# Side-chain swaps in a minibinder against a SiaC family protein

The starting design is a 90-residue minibinder with two helices and an arginine-rich N-terminal stretch. The model cannot settle on how it sits against its target, a SiaC family regulatory phosphoprotein domain-containing protein from Bacteroidota. All structures and binding effects here are computed, not measured.

Target sequence: MFILGLVFLKKEKMEKLIVKPSRTNPYICFDPVNKVYEISGNSFPENPQLVFEPIFNWLNSNIQKIEHRIELNLMAIYFNSASNRLLLKLFRFLEEQAQAGKDIEVVWNYMDEEIQNDGILFSRILKLPFRMVPVTSID

Starting binder: MRRRRRRRRGGSAYARRRRRRRRRRERQLKRELKKILADMQRFKEKVRREARAKGGFSPEERRRIREQLDDYDFEKAMVKSRLDSLRRRQ

In silico complex, binder last:
Amino acid sequence: MFILGLVFLKKEKMEKLIVKPSRTNPYICFDPVNKVYEISGNSFPENPQLVFEPIFNWLNSNIQKIEHRIELNLMAIYFNSASNRLLLKLFRFLEEQAQAGKDIEVVWNYMDEEIQNDGILFSRILKLPFRMVPVTSID
Amino acid sequence: MRRRRRRRRGGSAYARRRRRRRRRRERQLKRELKKILADMQRFKEKVRREARAKGGFSPEERRRIREQLDDYDFEKAMVKSRLDSLRRRQ
Repeated sequence: MFILGLVFLKKEKMEKLIVKPSRTNPYICFDPVNKVYEISGNSFPENPQLVFEPIFNWLNSNIQKIEHRIELNLMAIYFNSASNRLLLKLFRFLEEQAQAGKDIEVVWNYMDEEIQNDGILFSRILKLPFRMVPVTSID
Repeated sequence: MRRRRRRRRGGSAYARRRRRRRRRRERQLKRELKKILADMQRFKEKVRREARAKGGFSPEERRRIREQLDDYDFEKAMVKSRLDSLRRRQ
């Protein structure tokens, strides 16, 4: 009974992570049911560890349960250097997971040259696949 | 007419605001670079202290140290790229 109940609960209860955006903090959505994985907007918080810690916690708890392709959409408007440091650590974690067999790609969305260059720099230092996507829409 | 006339031009006021924003952004990027360099120096000093205390590092410890130094170098490169881009717009 307990073993069957545990298996049933795990299949039905992979919870999503949603964090609302603010002027200084990004929107975060990790939703395995709808296959949505997004970090977008601004990131220049006073303590960026608090912004990224929920993402690391969620991934550590859930990534082994994900059997589908993960397309992580990044649409940075402005990320300061401290936030990019933590973003690099996130990408290195995903790189390790991809090398272990997970199907992961970063979709780097950019509206200007500065953000495009950030994505190029990330893709150069990582073996994790990056897909560079120009965004022509206005907010 | 010894003073420059800066009034009655919407474009002139716009240009002054753009220059102030650009200078503010440049100062911010320079502060970020300074912080990265300081953090990197503190990390190097920590590593040197640990090496003296322990007599060296294992291969795994050396890999982690190298990775952290590479991450600082990357962060520095990103800020420098942003500074270069900002300066090219002048």

Each design applies swaps to the template, the best binder so far, and is compared with it. Swaps always name binder residues.

## R88Y

Binder R88, on helix 2, has no assignable partner yet and becomes an uncharged aromatic tyrosine. The design ranks about the same. Its placement stays uncertain, and the start remains the template.

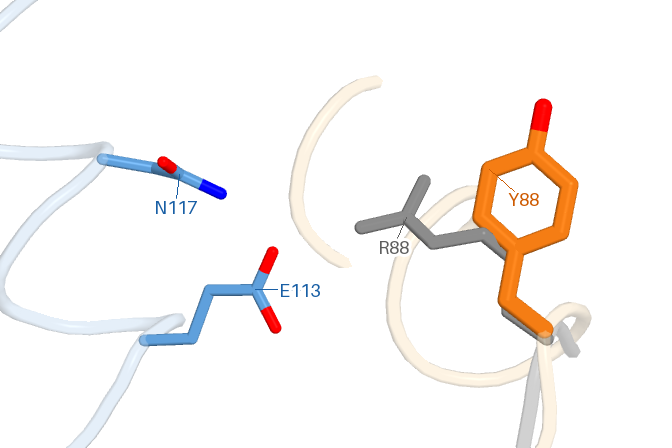
R88Y near target E113 and N117, with the old side chain gray, the new one orange and target residues blue. The close-ups each come from a single predicted structure, whose polar contacts are dashed; some don't hold up in repeat predictions, and the text doesn't count them.

## E32R

This swap reverses the charge of binder E32 on helix 1, whose contacts are also unknown. Predicted binding is weaker. With neither version reliably placed, contacts cannot explain why.

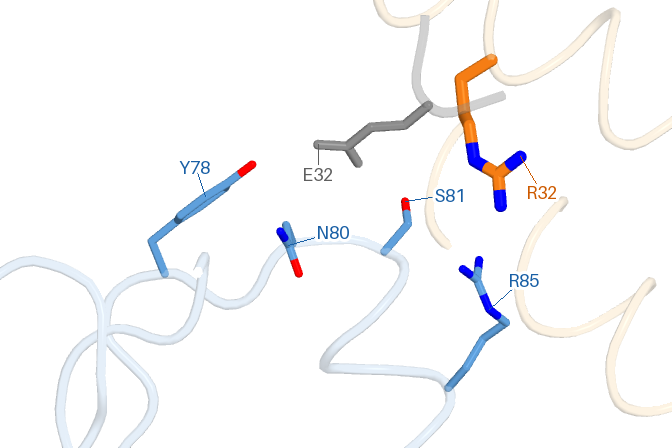
E32R with target Y78, N80, S81 and R85.

## Q28L+E32Q

On the still unplaced helix 1, binder Q28 becomes hydrophobic and E32 loses its charge. The predicted effect is neutral. No dependable binding mode emerges, and neither swap is kept.

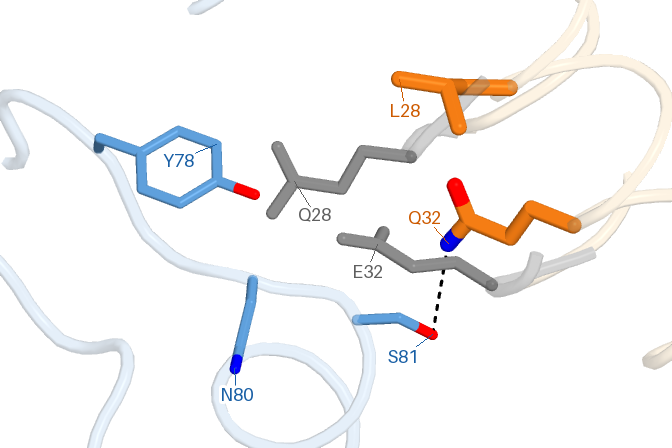
Q28L+E32Q beside target Y78, N80 and S81.

## E75Q+M78W

Binder E75 turns neutral and M78 gains a bulky ring, both on helix 2 and without known partners. By the model, this design is less likely to bind. It remains unplaced, and the two effects cannot be separated.

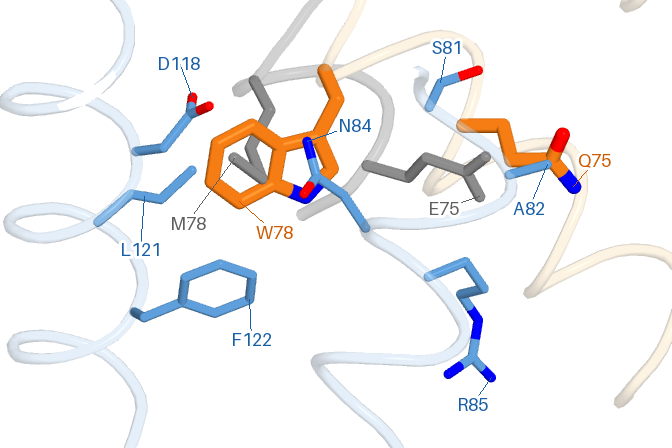
E75Q+M78W among target S81, N84, R85, D118, L121 and F122.

## S81N

Binder S81, a small helix 2 residue with no established contacts, becomes asparagine. Predicted affinity rises, and this design becomes the template. The binder now takes a defined position, with its N81 grazing target N117 and L121. So light a contact does little to explain the gain.

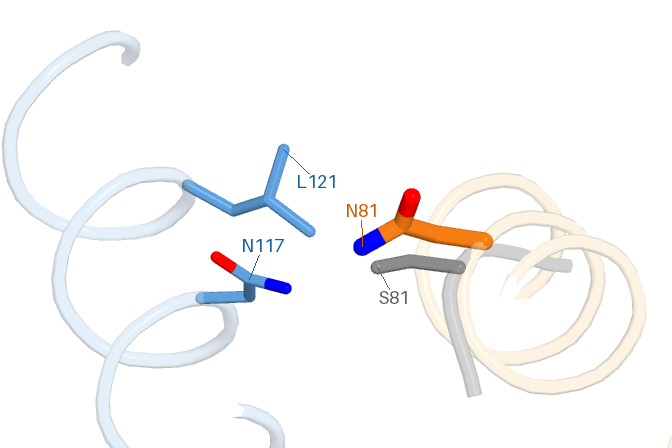
S81N next to target N117 and L121.

## M78A+R89E

Both swaps are on helix 2. Binder M78 rests against target N84, D118, L121 and F122, while binder R89 just brushes target E113. The design ranks far worse, and its placement becomes unreliable. Alanine may leave a gap at a partly hydrophobic surface, and glutamate may repel target E113; either could contribute.

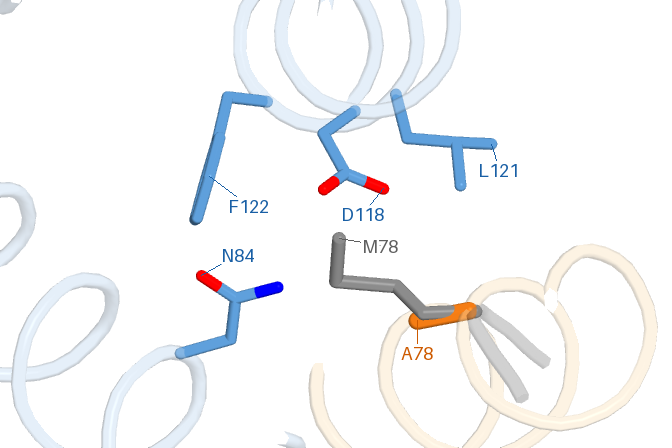
M78A with target N84, D118, L121 and F122.

## Q28K+F74H

Binder Q28 hydrogen-bonds to target Y78, and F74, on helix 2, lies against target L88, L121, F122 and I125. With lysine and histidine in their places, predicted binding is much weaker. The model no longer finds a trustworthy arrangement. A polar ring probably suits that hydrophobic patch poorly, though the lysine may share responsibility.

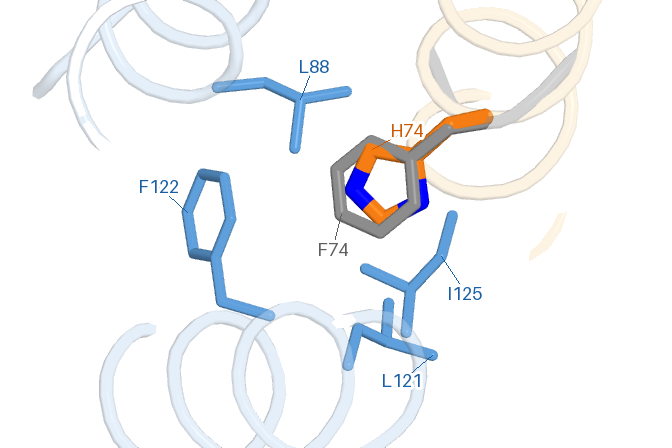
F74H, overlaid on the earlier design's pose, with target L88, L121, F122 and I125.

## M78I

Isoleucine replaces the flexible binder methionine that touches target N84, D118, L121 and F122. The predicted effect is positive, and the swap joins S81N in the template. Binder I78 contacts target D118 and L121, while binder D71 gains packing with target R85, and binder F74 with target N84. A compact, branched side chain may let helix 2 seat more closely.

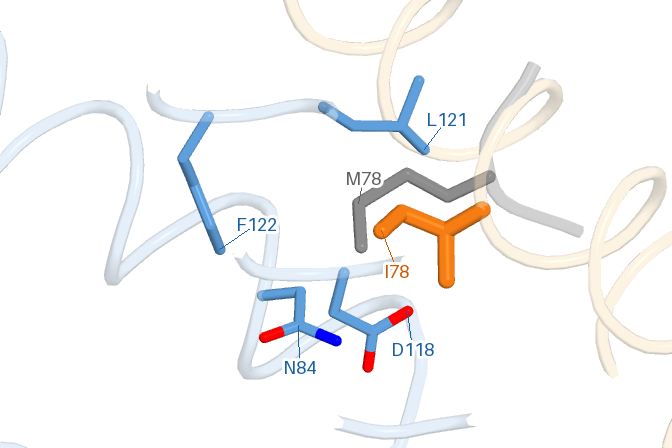
M78I against target N84, D118, L121 and F122.

## E75K

Binder E75 forms a salt bridge with target R85, hydrogen-bonds to target S81 and the A82 backbone, and packs against S81 and R85. When it becomes lysine, predicted affinity falls sharply. The binder loses its defined position, plausibly because lysine cannot accept those hydrogen bonds and brings positive charge toward the arginine.

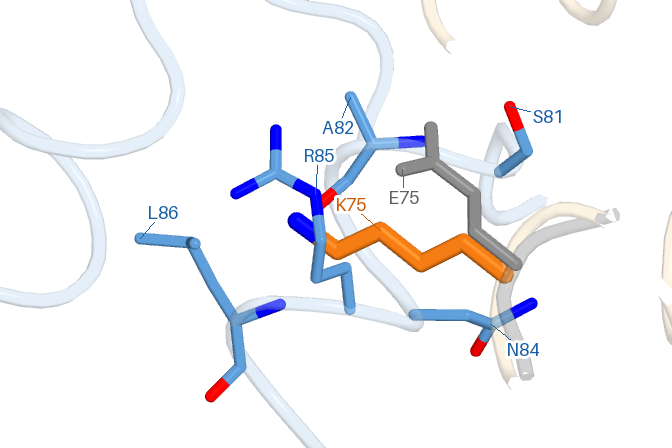
E75K, superposed on the earlier design's pose, with target S81, A82, N84, R85 and L86.

## Y72W+E75D

Binder Y72, on helix 2, leans on target R85, which also pairs with binder E75. The ring is enlarged and the acid shortened. The model rates this design far less likely to bind and cannot place it securely. Aspartate may fall short of glutamate's partners, or tryptophan may fit badly beside the arginine.

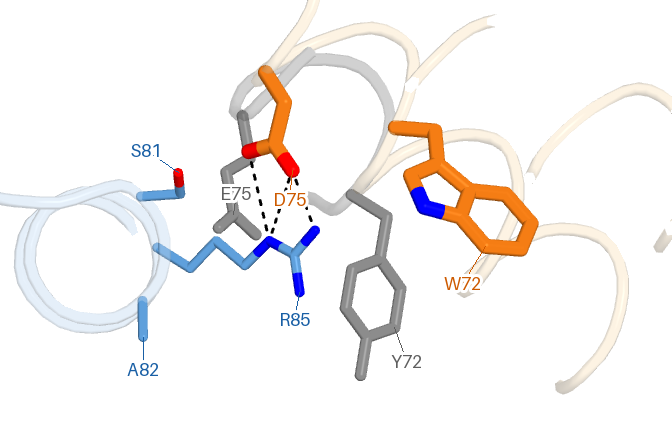
Y72W+E75D near target S81, A82 and R85.

## Y72F

This swap removes only the hydroxyl from the binder tyrosine resting on target R85. The predicted effect is strongly negative, and the binding mode becomes uncertain. The hydroxyl evidently matters to the model, but it has no identified hydrogen bond to the target that would explain this.

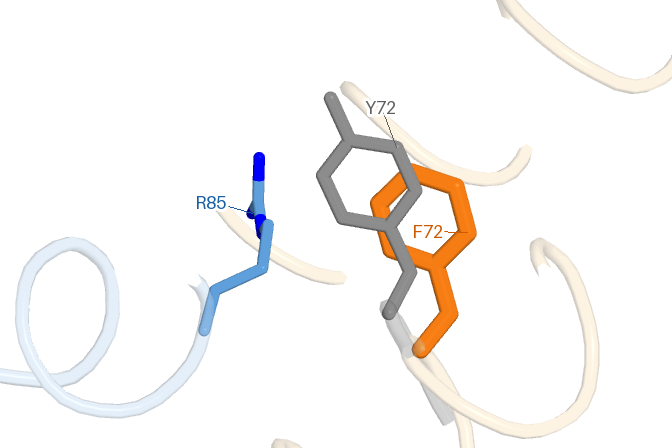
Y72F beside target R85.

## F74W

Binder F74 covers target N84, L88, L121, F122 and I125, and tryptophan puts a larger ring there. The design ranks worse. W74 keeps those neighbors and adds a hydrogen bond to the target L121 backbone.

Elsewhere, binder Q68 and D71 lose their bonds to target K89, and D71 leaves target R85. Binder D39 gains a salt bridge with R85, but like charges also approach: binder K35 nears target R85, and binder E67 nears target E95. The extra bulk probably shifts the binder at a net cost.

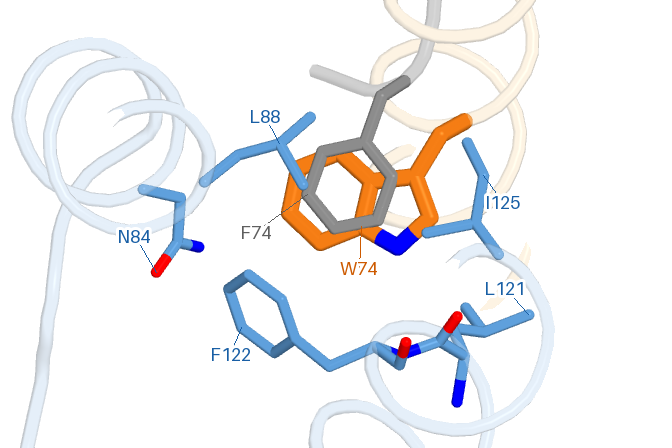
F74W among target N84, L88, L121, F122 and I125.

## Q28E

In this template, binder Q28 makes only slight contact with target Y78. Exchanging its amide for an acid makes predicted binding weaker. E28 has no lasting partner, although binder R88 gains a salt bridge with target E113. Losing the amide's hydrogen-bond donor may matter, but the contacts offer little explanation.

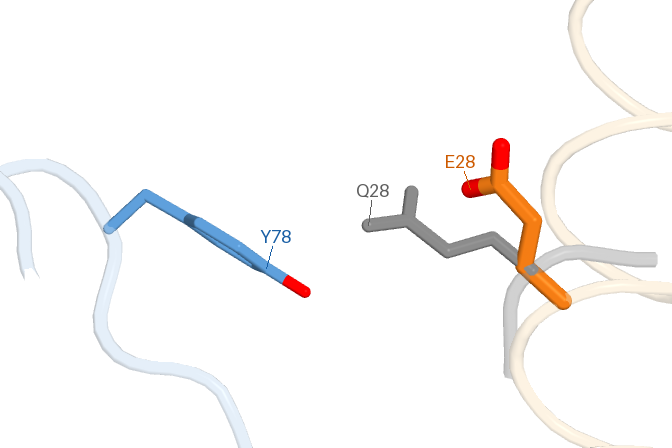
Q28E next to target Y78.

## R22L+R25Y

Two helix 1 arginines are replaced: binder R22 has no persistent target contact, and R25 forms a salt bridge with target E114. Predicted affinity rises greatly, and both swaps enter the template.

Binder L22 stays clear of the target, while Y25 packs against target Y78 and E114 and hydrogen-bonds to E114. Binder R88 gains a salt bridge with target E113, and binder E67 loses one with target R92. Tyrosine's mix of ring and hydroxyl plausibly helps, though the pair does not isolate its share.

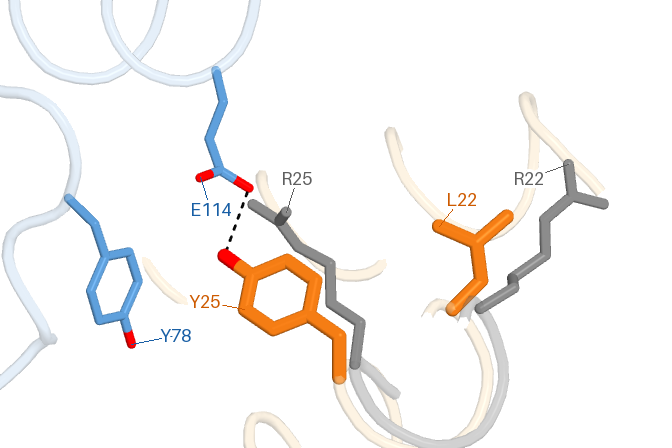
R22L+R25Y with target Y78 and E114.

## Y72F

The hydroxyl is removed from binder Y72 again, on the updated template, where the ring still lies on target R85. Predicted binding is far weaker. F72 only skims the arginine, binder D71 stops packing against it, and binder F74 loses target N84. The hydroxyl may help keep this stretch of helix 2 seated.

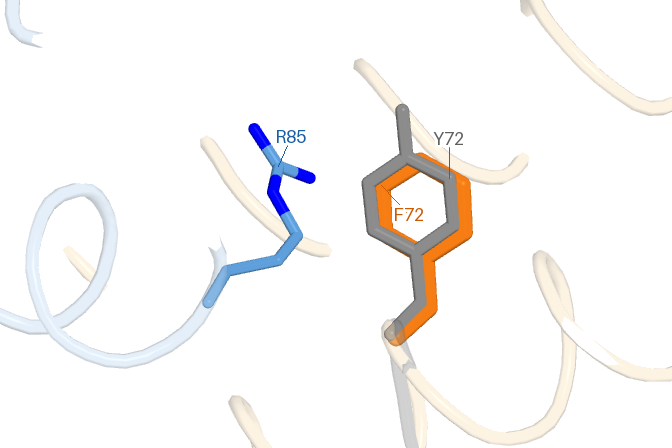
Y72F and target R85.

## Y25T

Threonine keeps a hydroxyl but drops the ring of binder Y25, which touches target Y78 and hydrogen-bonds to target E114. The design ranks much worse, and T25 has no stable contact.

Binder Q28 loses its hydrogen bond to target Y78, binder E32 its bond to the target S81 backbone, and binder R82 its salt bridge with target E114. New salt bridges, from binder E67 to target R92 and binder R89 to target E114, do not compensate. Threonine is probably too short to hold helix 1 against this surface.

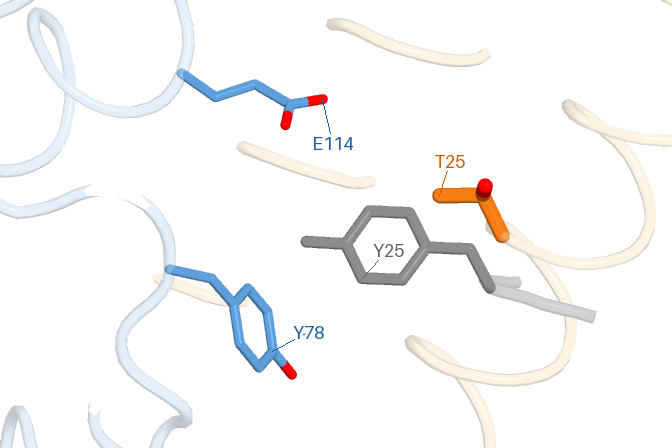
Y25T near target Y78 and E114.

## R7A+Y72F

Binder R7 lies in a loop without a regular target partner, while Y72 rests on target R85. With both swapped, the design is much less likely to bind, by the model. A7 stays out of contact, and F72 grazes R85. Binder D71 and F74 lose their packing with target R85 and N84, respectively. This repeats the pattern of Y72F alone, which is probably enough to account for the drop.

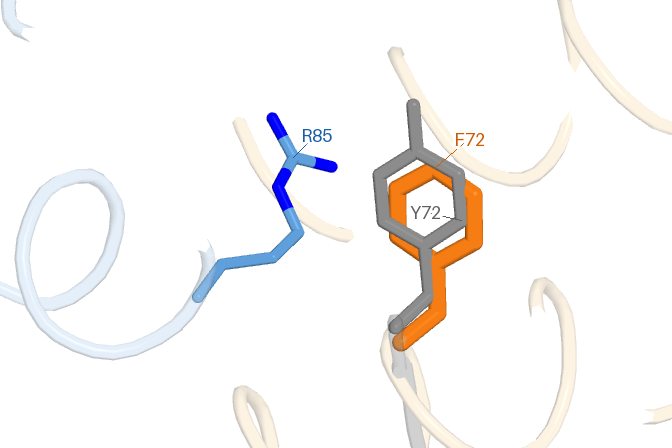
Y72F, from the R7A+Y72F design, beside target R85.

## Y72F+V79A

On helix 2, binder Y72 contacts target R85, and binder V79 lightly touches target S81. Trimming both has a large negative predicted effect. Neither new residue holds a contact, and binder E32 loses its hydrogen bonds to target Y78 and S81, although binder E67 regains its salt bridge with target R92. Y72F is costly by itself, so the alanine's contribution is unclear.

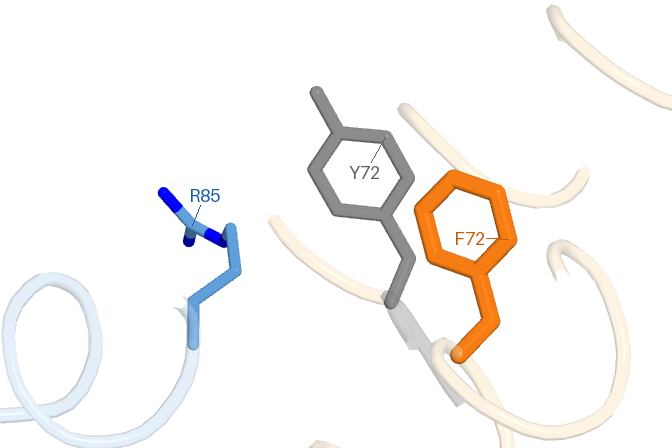
Y72F, from the Y72F+V79A design, with target R85.

## R22L+R25Y+M78I+S81N

The best design combines these swaps. It ranks far better than the start, and its interface is predicted with confidence.

Final binder: MRRRRRRRRGGSAYARRRRRRLRRYERQLKRELKKILADMQRFKEKVRREARAKGGFSPEERRRIREQLDDYDFEKAIVKNRLDSLRRRQ

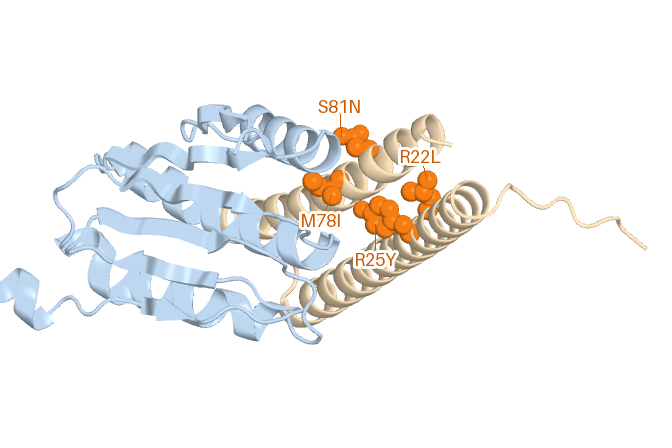
The whole final complex, with the target pale blue, the binder pale orange and side chains that differ from the start as orange spheres.

## What the target wants

The predictions favor a helix laid across the target's hydrophobic patch of L88, L121, F122 and I125. Phenylalanine suits it at binder position 74, with a compact isoleucine at 78 against target N84, D118 and L121. Asparagine at binder 81 helps for reasons the contacts leave open.

Around the patch, the model favors complementary polar groups. Binder E75 engages target S81, A82 and R85, with tyrosine at binder 72 resting on the same arginine. Binder E67, Q68 and D71 meet target K89 and R92. On the acidic side, binder R82 pairs with target E114 and D118, and binder R88 with target E113.

On helix 1, the preferred residues are tyrosine at 25, spanning target Y78 and E114, and glutamine at 28 and glutamate at 32, hydrogen-bonding to target Y78 and, for the glutamate, S81.

The predictions argue against positive charge at binder 32 or 75, an acid at 28, a short side chain at 25, a larger ring at 74 and removal of the hydroxyl at 72. An added hydrogen bond or salt bridge is a poor guide by itself, since several designs gain one and still rank worse.